User: The target is bacterial N-acetyl-gamma-glutamyl-phosphate reductase.

Target sequence: MTALFIDGGAGTTGLEIRERLANRPEFSIITLSEEDRKDRKAREEALNQADIVILCLPDDAAKEAVSMVKNPKTRIVDASTAHRTAKDWVYGLPELTKGQKERIQSARFVANPGCYPSGFLSLVRPLTETALISDQQLLTVHAVSGYSGGGRKMIEAYESGTKPSAFKGYGLSLKHKHIPEMQHHAGLTMPPIFSPAVSPCYRGMLVHVPLSAGLFSQKVTLEDIHHILAAHHQDSATIRVKPLSESQDMTQIEIEHCANSDRMELFVFGNESTGQILLVAALDNLGKGAAGAAVQNINLMSGCPETRGLRL

Starting binder: SSSLTAEDYLILIEFMRRFKEINGDSERAERMFAEFYRVLKEMRNAGKSLDEMRRELEEILRRR

The two are predicted to dock like this:
């Protein structure tokens, strides 16, 4: 039986993780009283009793919580952005590259991936690690998320009695906190230009990566790209690449395509007469993009079946 | 021209991962992708086996 402690479980991601783990007999969840959750000493004791700590805190609080872990046997999954490019932390995207699942299984410290990066990296890392795309390229990515991605405050704003925004572009300074992990784990020397947006749906996500013929040092077909993605993800329990024969007739994808699941679906579209290519990832920002990924990582770290408790 | 099979792409991916792990040089990696891709297409057109393809790519990788 593995003892878990969820620190900061009152946020959207933390509540979803707690719900998914509540009925797992292989886990016992350490619970603090309402007053003890605010007591540094009680929190420190819980952090050091746990076999696996799950941090659902803002970045600075996550760093502080890590510093309070003195027990060398305690392992950590951090849902914040604080450790996603840190040297001693394993990035918690099992599908990132060959051997990543094994690294997560044996890791003491795992950084749960961001929702937009999960889509971006699933599309792009296979292409950069094979050098189909140079790591020197300036890539662009635009995406849309359901409003639950903004956390409690954004949810309340959208669900109030006022008229919500139909579509909100944000991150206009090009300094979104997900850019560093996109760059780092794709192996890119330049940060991608990232243009995220919020849709008035609760959960869902599309990540779009447009590519032009000028990005490639040689002629590349849609079939080449598709086969490399499909081969990379062939053994994935959660990620599927839609066959070109099926996607070629699609004219649209809804933001909710993978909503309420822990799966991700990848698409390759193109216009070969212009050499233009559009890669798309569809996922649930709270599922595979957050809590589903956390459960997948906890399963791997605790020796459970990878997909136990996932919605596939 | 013959299209590569799914198994041929698996070989291409395996060898590119190995090359990049050893070298890490993006320009050399791009040239190596082009060479492995060309060789695999030539061997597929010639009806070579997967084992023959692996042996040929091993030799190319050894030369760098």
């Amino acid at each position: 039986m593995t003892a878990l402690f969820i620190d900061g479980g009152a946020g959207t991601t933390g509540l979803e993780i707690r719900e998914r783990l509540a009925n797992r007999p292989e886990f016992s969840i350490i619970t603090l009283s309402e007053e003890d959750r605010k007591d540094r000493k009680a929190r420190e004791e819980a952090l050091n009793q746990a076999d696996i700590v799950i941090l659902c805190l803002p970045d600075d609080a996550a760093k502080e919580a890590v510093s309070m872990v003195k027990n060398p046997k305690t392992r950590i999954v951090d849902a914040s952005t604080a450790h996603r490019t840190a040297k001693d932390w394993v990035y918690g995207l099992p599908e990132l590259t060959k051997g990543q699942k094994e690294r997560i299984q044996s890791a003491r410290f795992v950084a749960n991936p961001g929702c937009y990066p999960s889509g971006f990296l699933s599309l792009v890392r296979p292409l950069t690690e094979t050098a189909l795309i140079s790591d020197q390229q300036l890539l662009t990515v635009h995406a849309v998320s359901g409003y639950s991605g903004g956390g409690r405050k954004m949810i309340e704003a959208y669900e109030s009695g006022t008229k919500p925004s139909a579509f909100k572009g944000y991150g206009l300074s090009l300094k979104h906190k997900h850019i560093p992990e996109m760059q780092h784990h794709a192996g890119l020397t330049m940060p991608p230009i990232f243009s995220p947006a919020v849709s008035p749906c609760y959960r869902g996500m599309l990540v779009h990566v447009p590519l032009s013929a000028g990005l490639f040092s040689q002629k590349v077909t849609l079939e080449d790209i598709h086969h490399i993605l499909a081969a990379h993800h062939q053994d994935s329990a959660t990620i599927r690449v839609k066959p070109l024969s099926e996607s070629q007739d699609m004219t649209q994808i809804e933001i909710e395509h993978c909503a309420n699941s822990d799966r991700m679906e990848l698409f390759v579209f193109g216009n070969e007469s212009t050499g233009q290519i559009l890669l798309v990832a569809a996922l649930d920002n709270l599922g595979k993009g957050a809590a589903g990924a956390a459960v997948q990582n906890i399963n791997l770290m605790s020796g459970c079946p990878e997909t136990r408790g996932l919605r596939l | 021209s013959s299209s590569l099979t799914a198994e041929d792409y698996l070989i291409l991916i395996e060898f590119m991962r190995r090359f990049k792990e050893i070298n890490g040089d993006s320009e050399r990696a791009e040239r190596m992708f082009a060479e492995f891709y060309r060789v695999l297409k030539e061997m597929r057109n010639a009806g070579k086996s997967l084992d023959e393809m692996r042996r040929e790519l091993e030799e190319i990788l050894r030369r760098r």

Expert: All structures and binding outcomes here are computed, not measured.

User: The first step is R17W with F33S. Binder R17 touches target K98, H232 and E129, its salt-bridge partner; binder F33 rests against target T130, L132, Q218 and I228. Predict the consequence for engagement.

Expert: Probably much weaker engagement, with no reliable pose. Losing a charge pair and an aromatic contact could both hurt. The starting binder remains our reference.

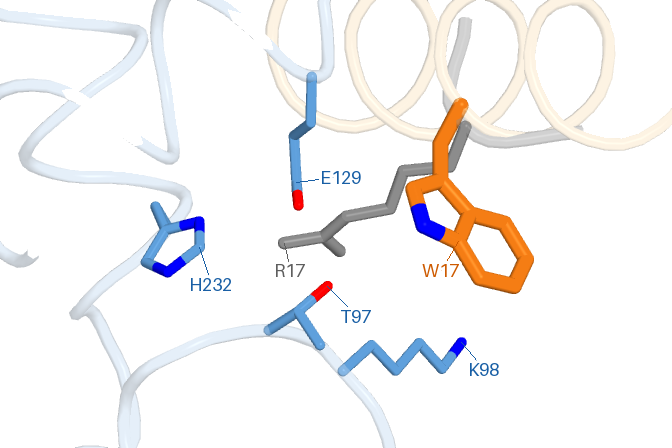
R17W overlaid on the earlier pose, with the old side chain gray, the new orange, and target K98, E129 and H232 blue. Throughout, dashed lines are the polar contacts of just the one model drawn; the text goes by what most predictions agree on, which may be fewer bonds.

User: Binder Y9 touches target D224, H227 and I228, hydrogen-bonding to D224, while A29 grazes target A131. Should Y9F with A29R be avoided?

Expert: No, predicted binding rises sharply, making this the reference. F9 keeps the packing without the hydrogen bond. R29 lies against target A131 and hydrogen-bonds to the T128 and E129 backbone, which binder K20 releases. Arginine may suit the exposed carbonyls at that helix end, though either mutation could contribute.

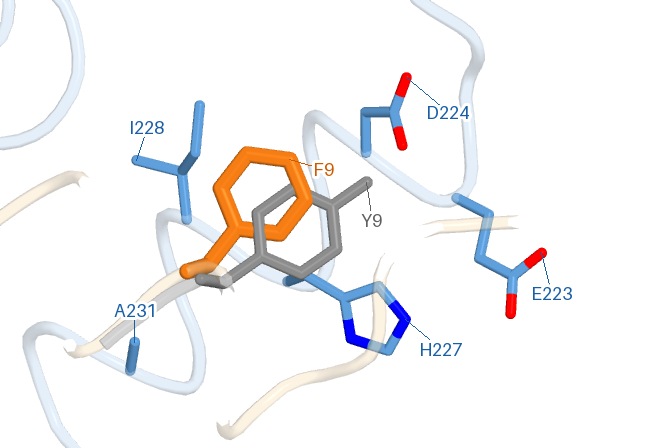
Y9F beside target D224, H227 and I228.

User: Binder L10 touches target A231 and Q234, and F33 sits against target L132 and I228. Should I worry about L10V with F33W?

Expert: Yes, binding is predicted to worsen greatly, and no convincing complex forms. Valine may be too short, or tryptophan too bulky.

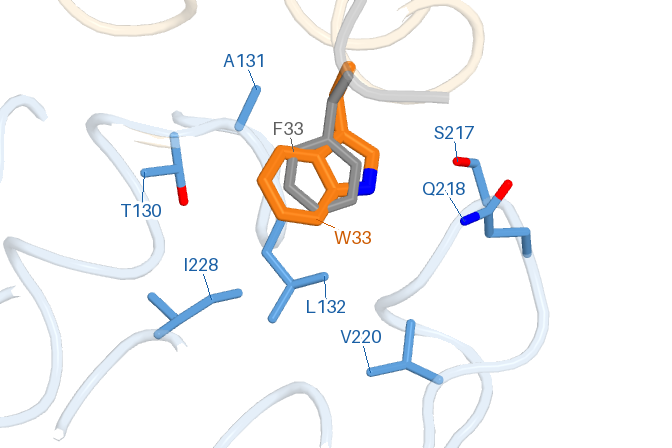
F33W beside target T130, L132 and I228.

User: Binder L4's backbone hydrogen-bonds to target H227; Y37 touches target Q218 and V220 and hydrogen-bonds to D224. True or false: L4F with Y37A would boost affinity.

Expert: False; predicted affinity falls steeply, leaving the pose uncertain. Alanine cannot replace tyrosine's ring or hydroxyl, a plausible cause, although L4F may also hurt.

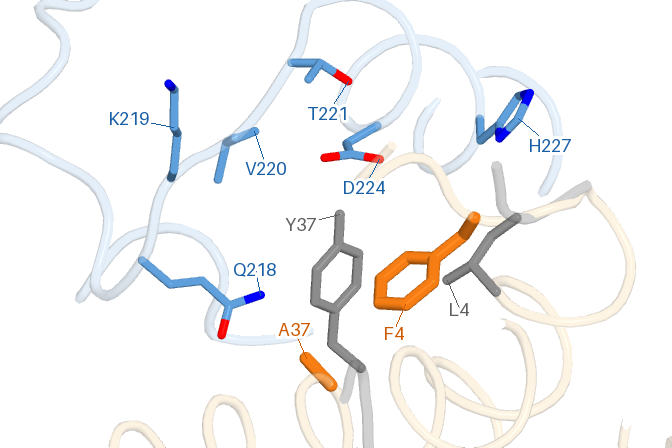
Y37A and L4F with target Q218, V220, D224 and H227.

User: Binder R17 pairs with target E129, and S26 hydrogen-bonds to target S134 and D135. Predict the effect of R17K with S26R.

Expert: Probably far weaker engagement, without a dependable pose. Lysine keeps the charge but may miss arginine's geometry, while R26 may crowd a spot that fits serine.

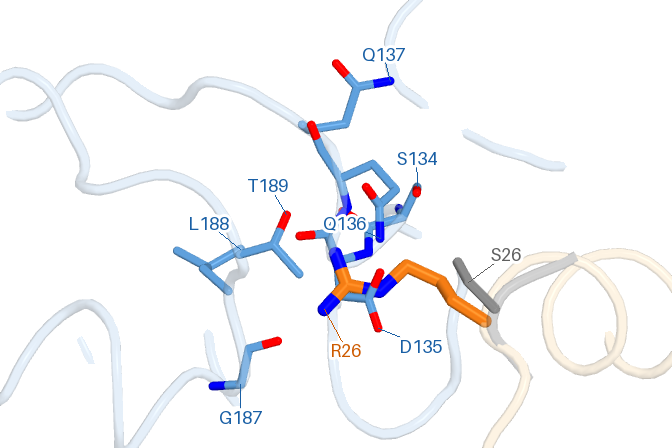
S26R overlaid on the earlier pose near target S134, D135 and Q136.

User: Binder S3 brushes target E223, and R29 bonds to the target backbone at T128 and E129. Should S3K with R29F be avoided?

Expert: Yes, modelled binding drops heavily, and placement is unresolved. Phenylalanine's side chain cannot donate those hydrogen bonds, which may explain the loss, but S3K's share is unknown.

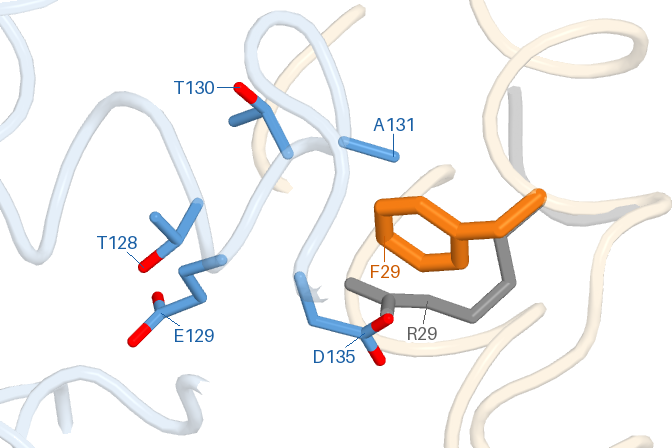
R29F overlaid on the earlier pose near target T128, E129 and A131.

User: Binder F9 meets target D224, H227 and I228; L10 meets target A231 and Q234. I'm worried about F9Y with L10F. Should I be?

Expert: Yes, binding is expected to be much worse, with no trustworthy pose. Tyrosine fits in the starting binder, so I suspect the bulky F10, without clearing Y9.

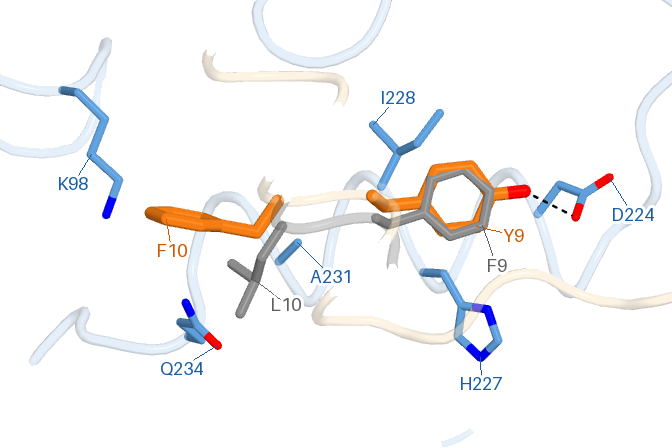
F9Y and L10F with target D224, H227, A231 and Q234.

User: Binder L10 leans on target A231 and Q234, and F33 on target T130, L132, Q218 and I228. True or false: L10Y with F33S would raise affinity.

Expert: False; computed affinity goes far down. Y10 hydrogen-bonds to target K98 and keeps Q234 but loses A231. S33 bonds to the target's T130 backbone and touches A131. The new polar contacts apparently cannot repay the lost hydrophobic packing.

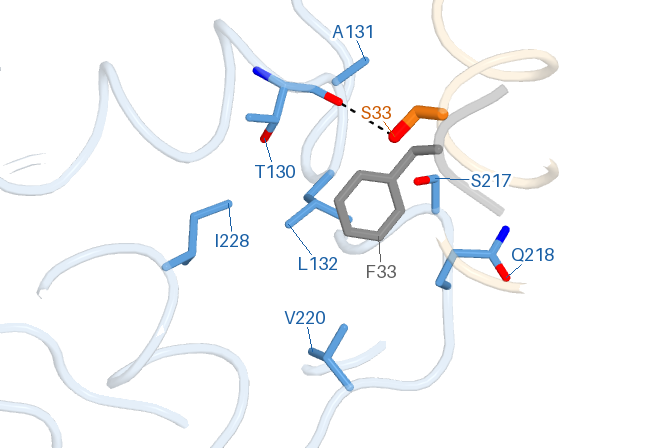
F33S beside target T130, A131 and L132.

User: Binder L10 covers target A231, and R17 forms its salt bridge with target E129. Predict what L10E with R17N does.

Expert: Engagement probably weakens greatly; no clear pose emerges. Glutamate puts charge against a nonpolar side chain, and neutral asparagine cannot form the salt bridge, so both are suspects.

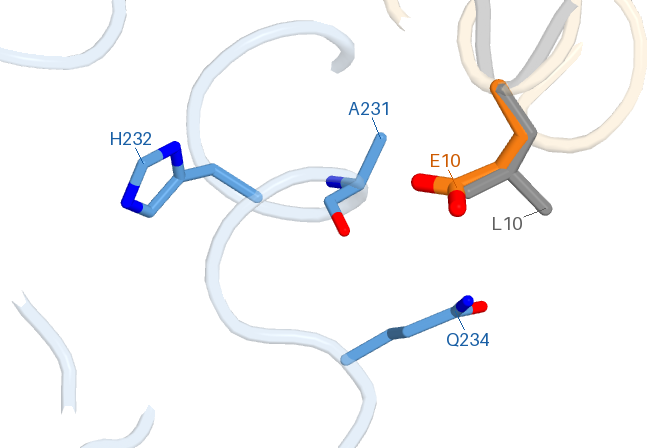
L10E overlaid on the earlier pose near target A231, H232 and Q234.

User: Binder A6 only skims target H227, as A34 does target Q218. Should A6V with A34G be avoided?

Expert: No, it strongly boosts predicted binding and becomes the reference. V6 nestles against target H227, A230 and A231, while G34 still hardly reaches Q218. Binder S3 and R38 gain hydrogen bonds to target E223 and Q218, though I13 loses target I228 and S26 loses target S134. Valine plausibly fills spare space, but its effect is not separated from glycine's.

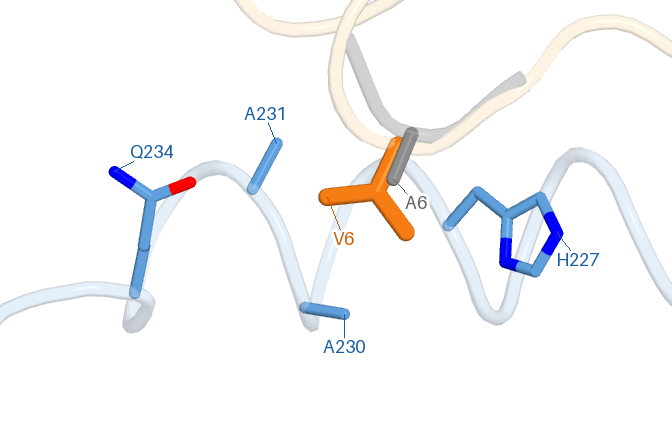
A6V beside target H227, A230 and A231.

User: Binder L4 now lightly touches target D224 and H227, while F33 still covers the target's L132 patch. Should L4P with F33N worry me?

Expert: Yes, binding is predicted to suffer badly, with no settled pose. Small, polar asparagine is probably a poor substitute for the ring, and proline may also constrain the loop.

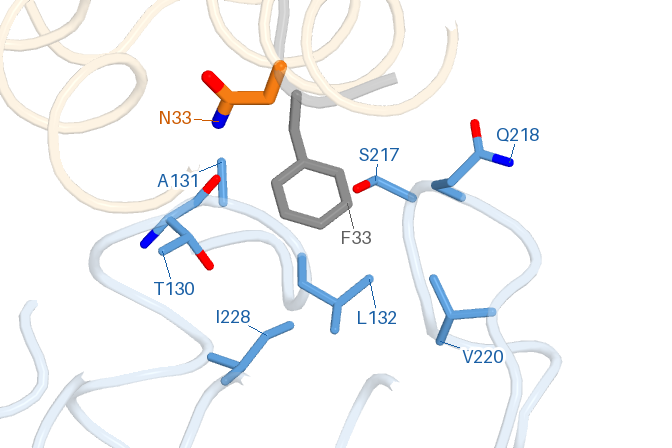
F33N overlaid on the earlier pose near target T130, L132 and I228.

User: Binder R38 hydrogen-bonds to target Q218; V39 has no lasting target contact. True or false: R38N with V39T would boost affinity.

Expert: False; predicted affinity stays about level, so the reference stands. N38 keeps the bond, T39 stays uninvolved, and binder S26 regains target S134. A neutral amide seems sufficient at position 38.

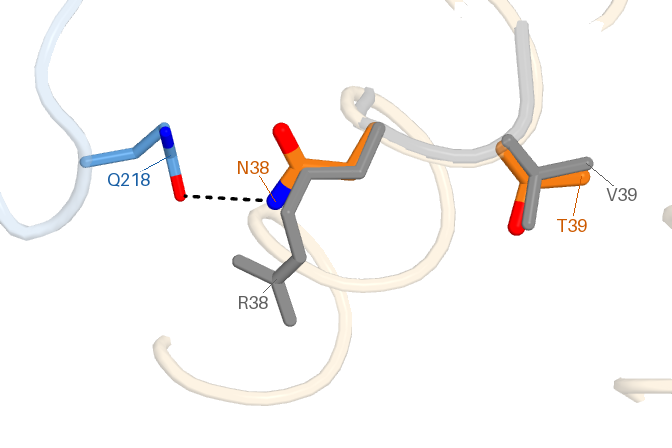
R38N and V39T with target Q218.

User: Binder F9 lies against target D224, H227 and I228, and R17 against target K98 and E129. Predict the consequence of F9W with R17E.

Expert: Probably much weaker engagement, with no credible placement. E17 would likely repel target E129, and tryptophan may overfill position 9.

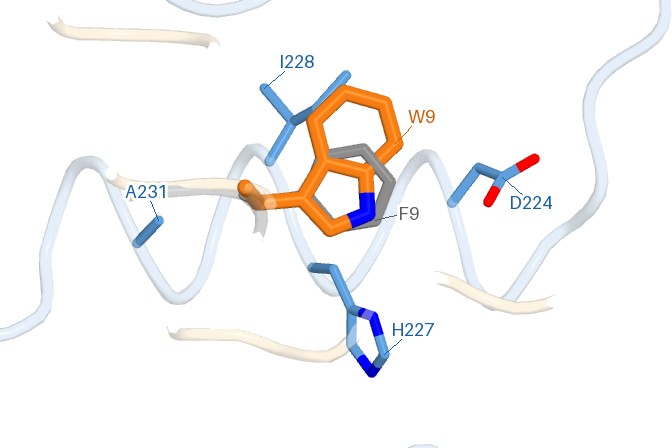
F9W beside target D224, H227 and I228.

User: Binder S3 hydrogen-bonds to target E223; E30 touches target S217 and hydrogen-bonds to S134. Should S3T with E30Q be avoided?

Expert: Not necessarily; it is predicted to be roughly neutral, and the reference is unchanged. Both hydrogen bonds disappear, but Q30 keeps the packing and binder S26 picks up target S134. Those bonds may be dispensable or partly compensated.

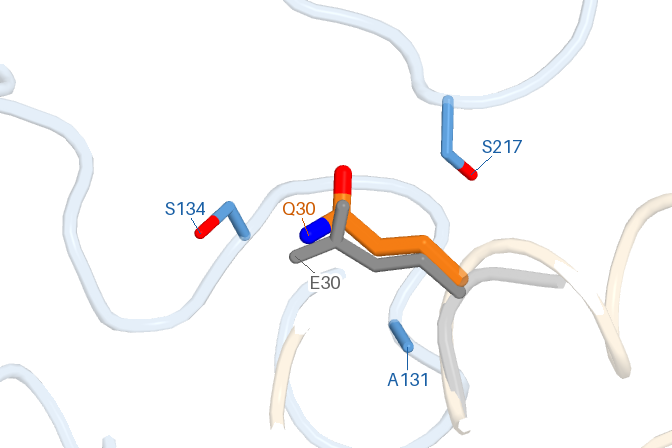
E30Q beside target A131, S134 and S217.

User: Which design is best overall?

Expert: The one carrying Y9F, A29R, A6V and A34G, predicted to bind far better than the start: SSSLTVEDFLILIEFMRRFKEINGDSERRERMFGEFYRVLKEMRNAGKSLDEMRRELEEILRRR

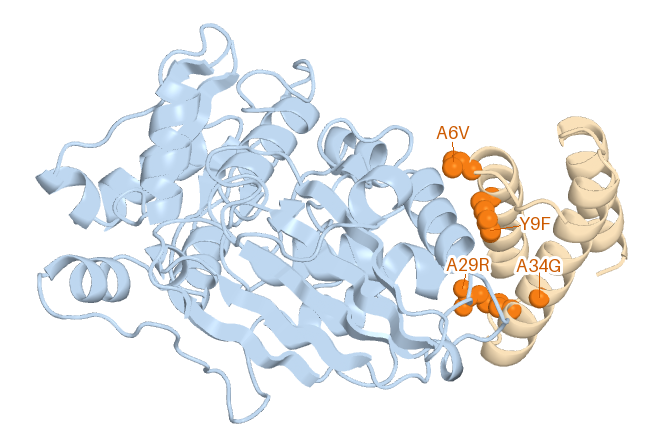
The final complex, with the target pale blue, the binder pale orange and side chains changed from the start as orange spheres.

User: What does this target want from a binder?

Expert: The predictions favor nonpolar V6, F9, L10 and I13 along the target helix spanning D224 to A231, with aromatic F33 against target L132 and I228, and Y37 against target V220 and D224. They also favor arginines at binder positions 17, pairing with target E129, and 29, bonding to the nearby backbone. Positions 3, 30 and 38 accept the modest polar swaps tried.

They disfavor small or polar replacements for F33 and Y37, tryptophan at 9 or 33, and replacing L10 or either of those arginines. Since every step pairs mutations, each single-position preference remains an inference.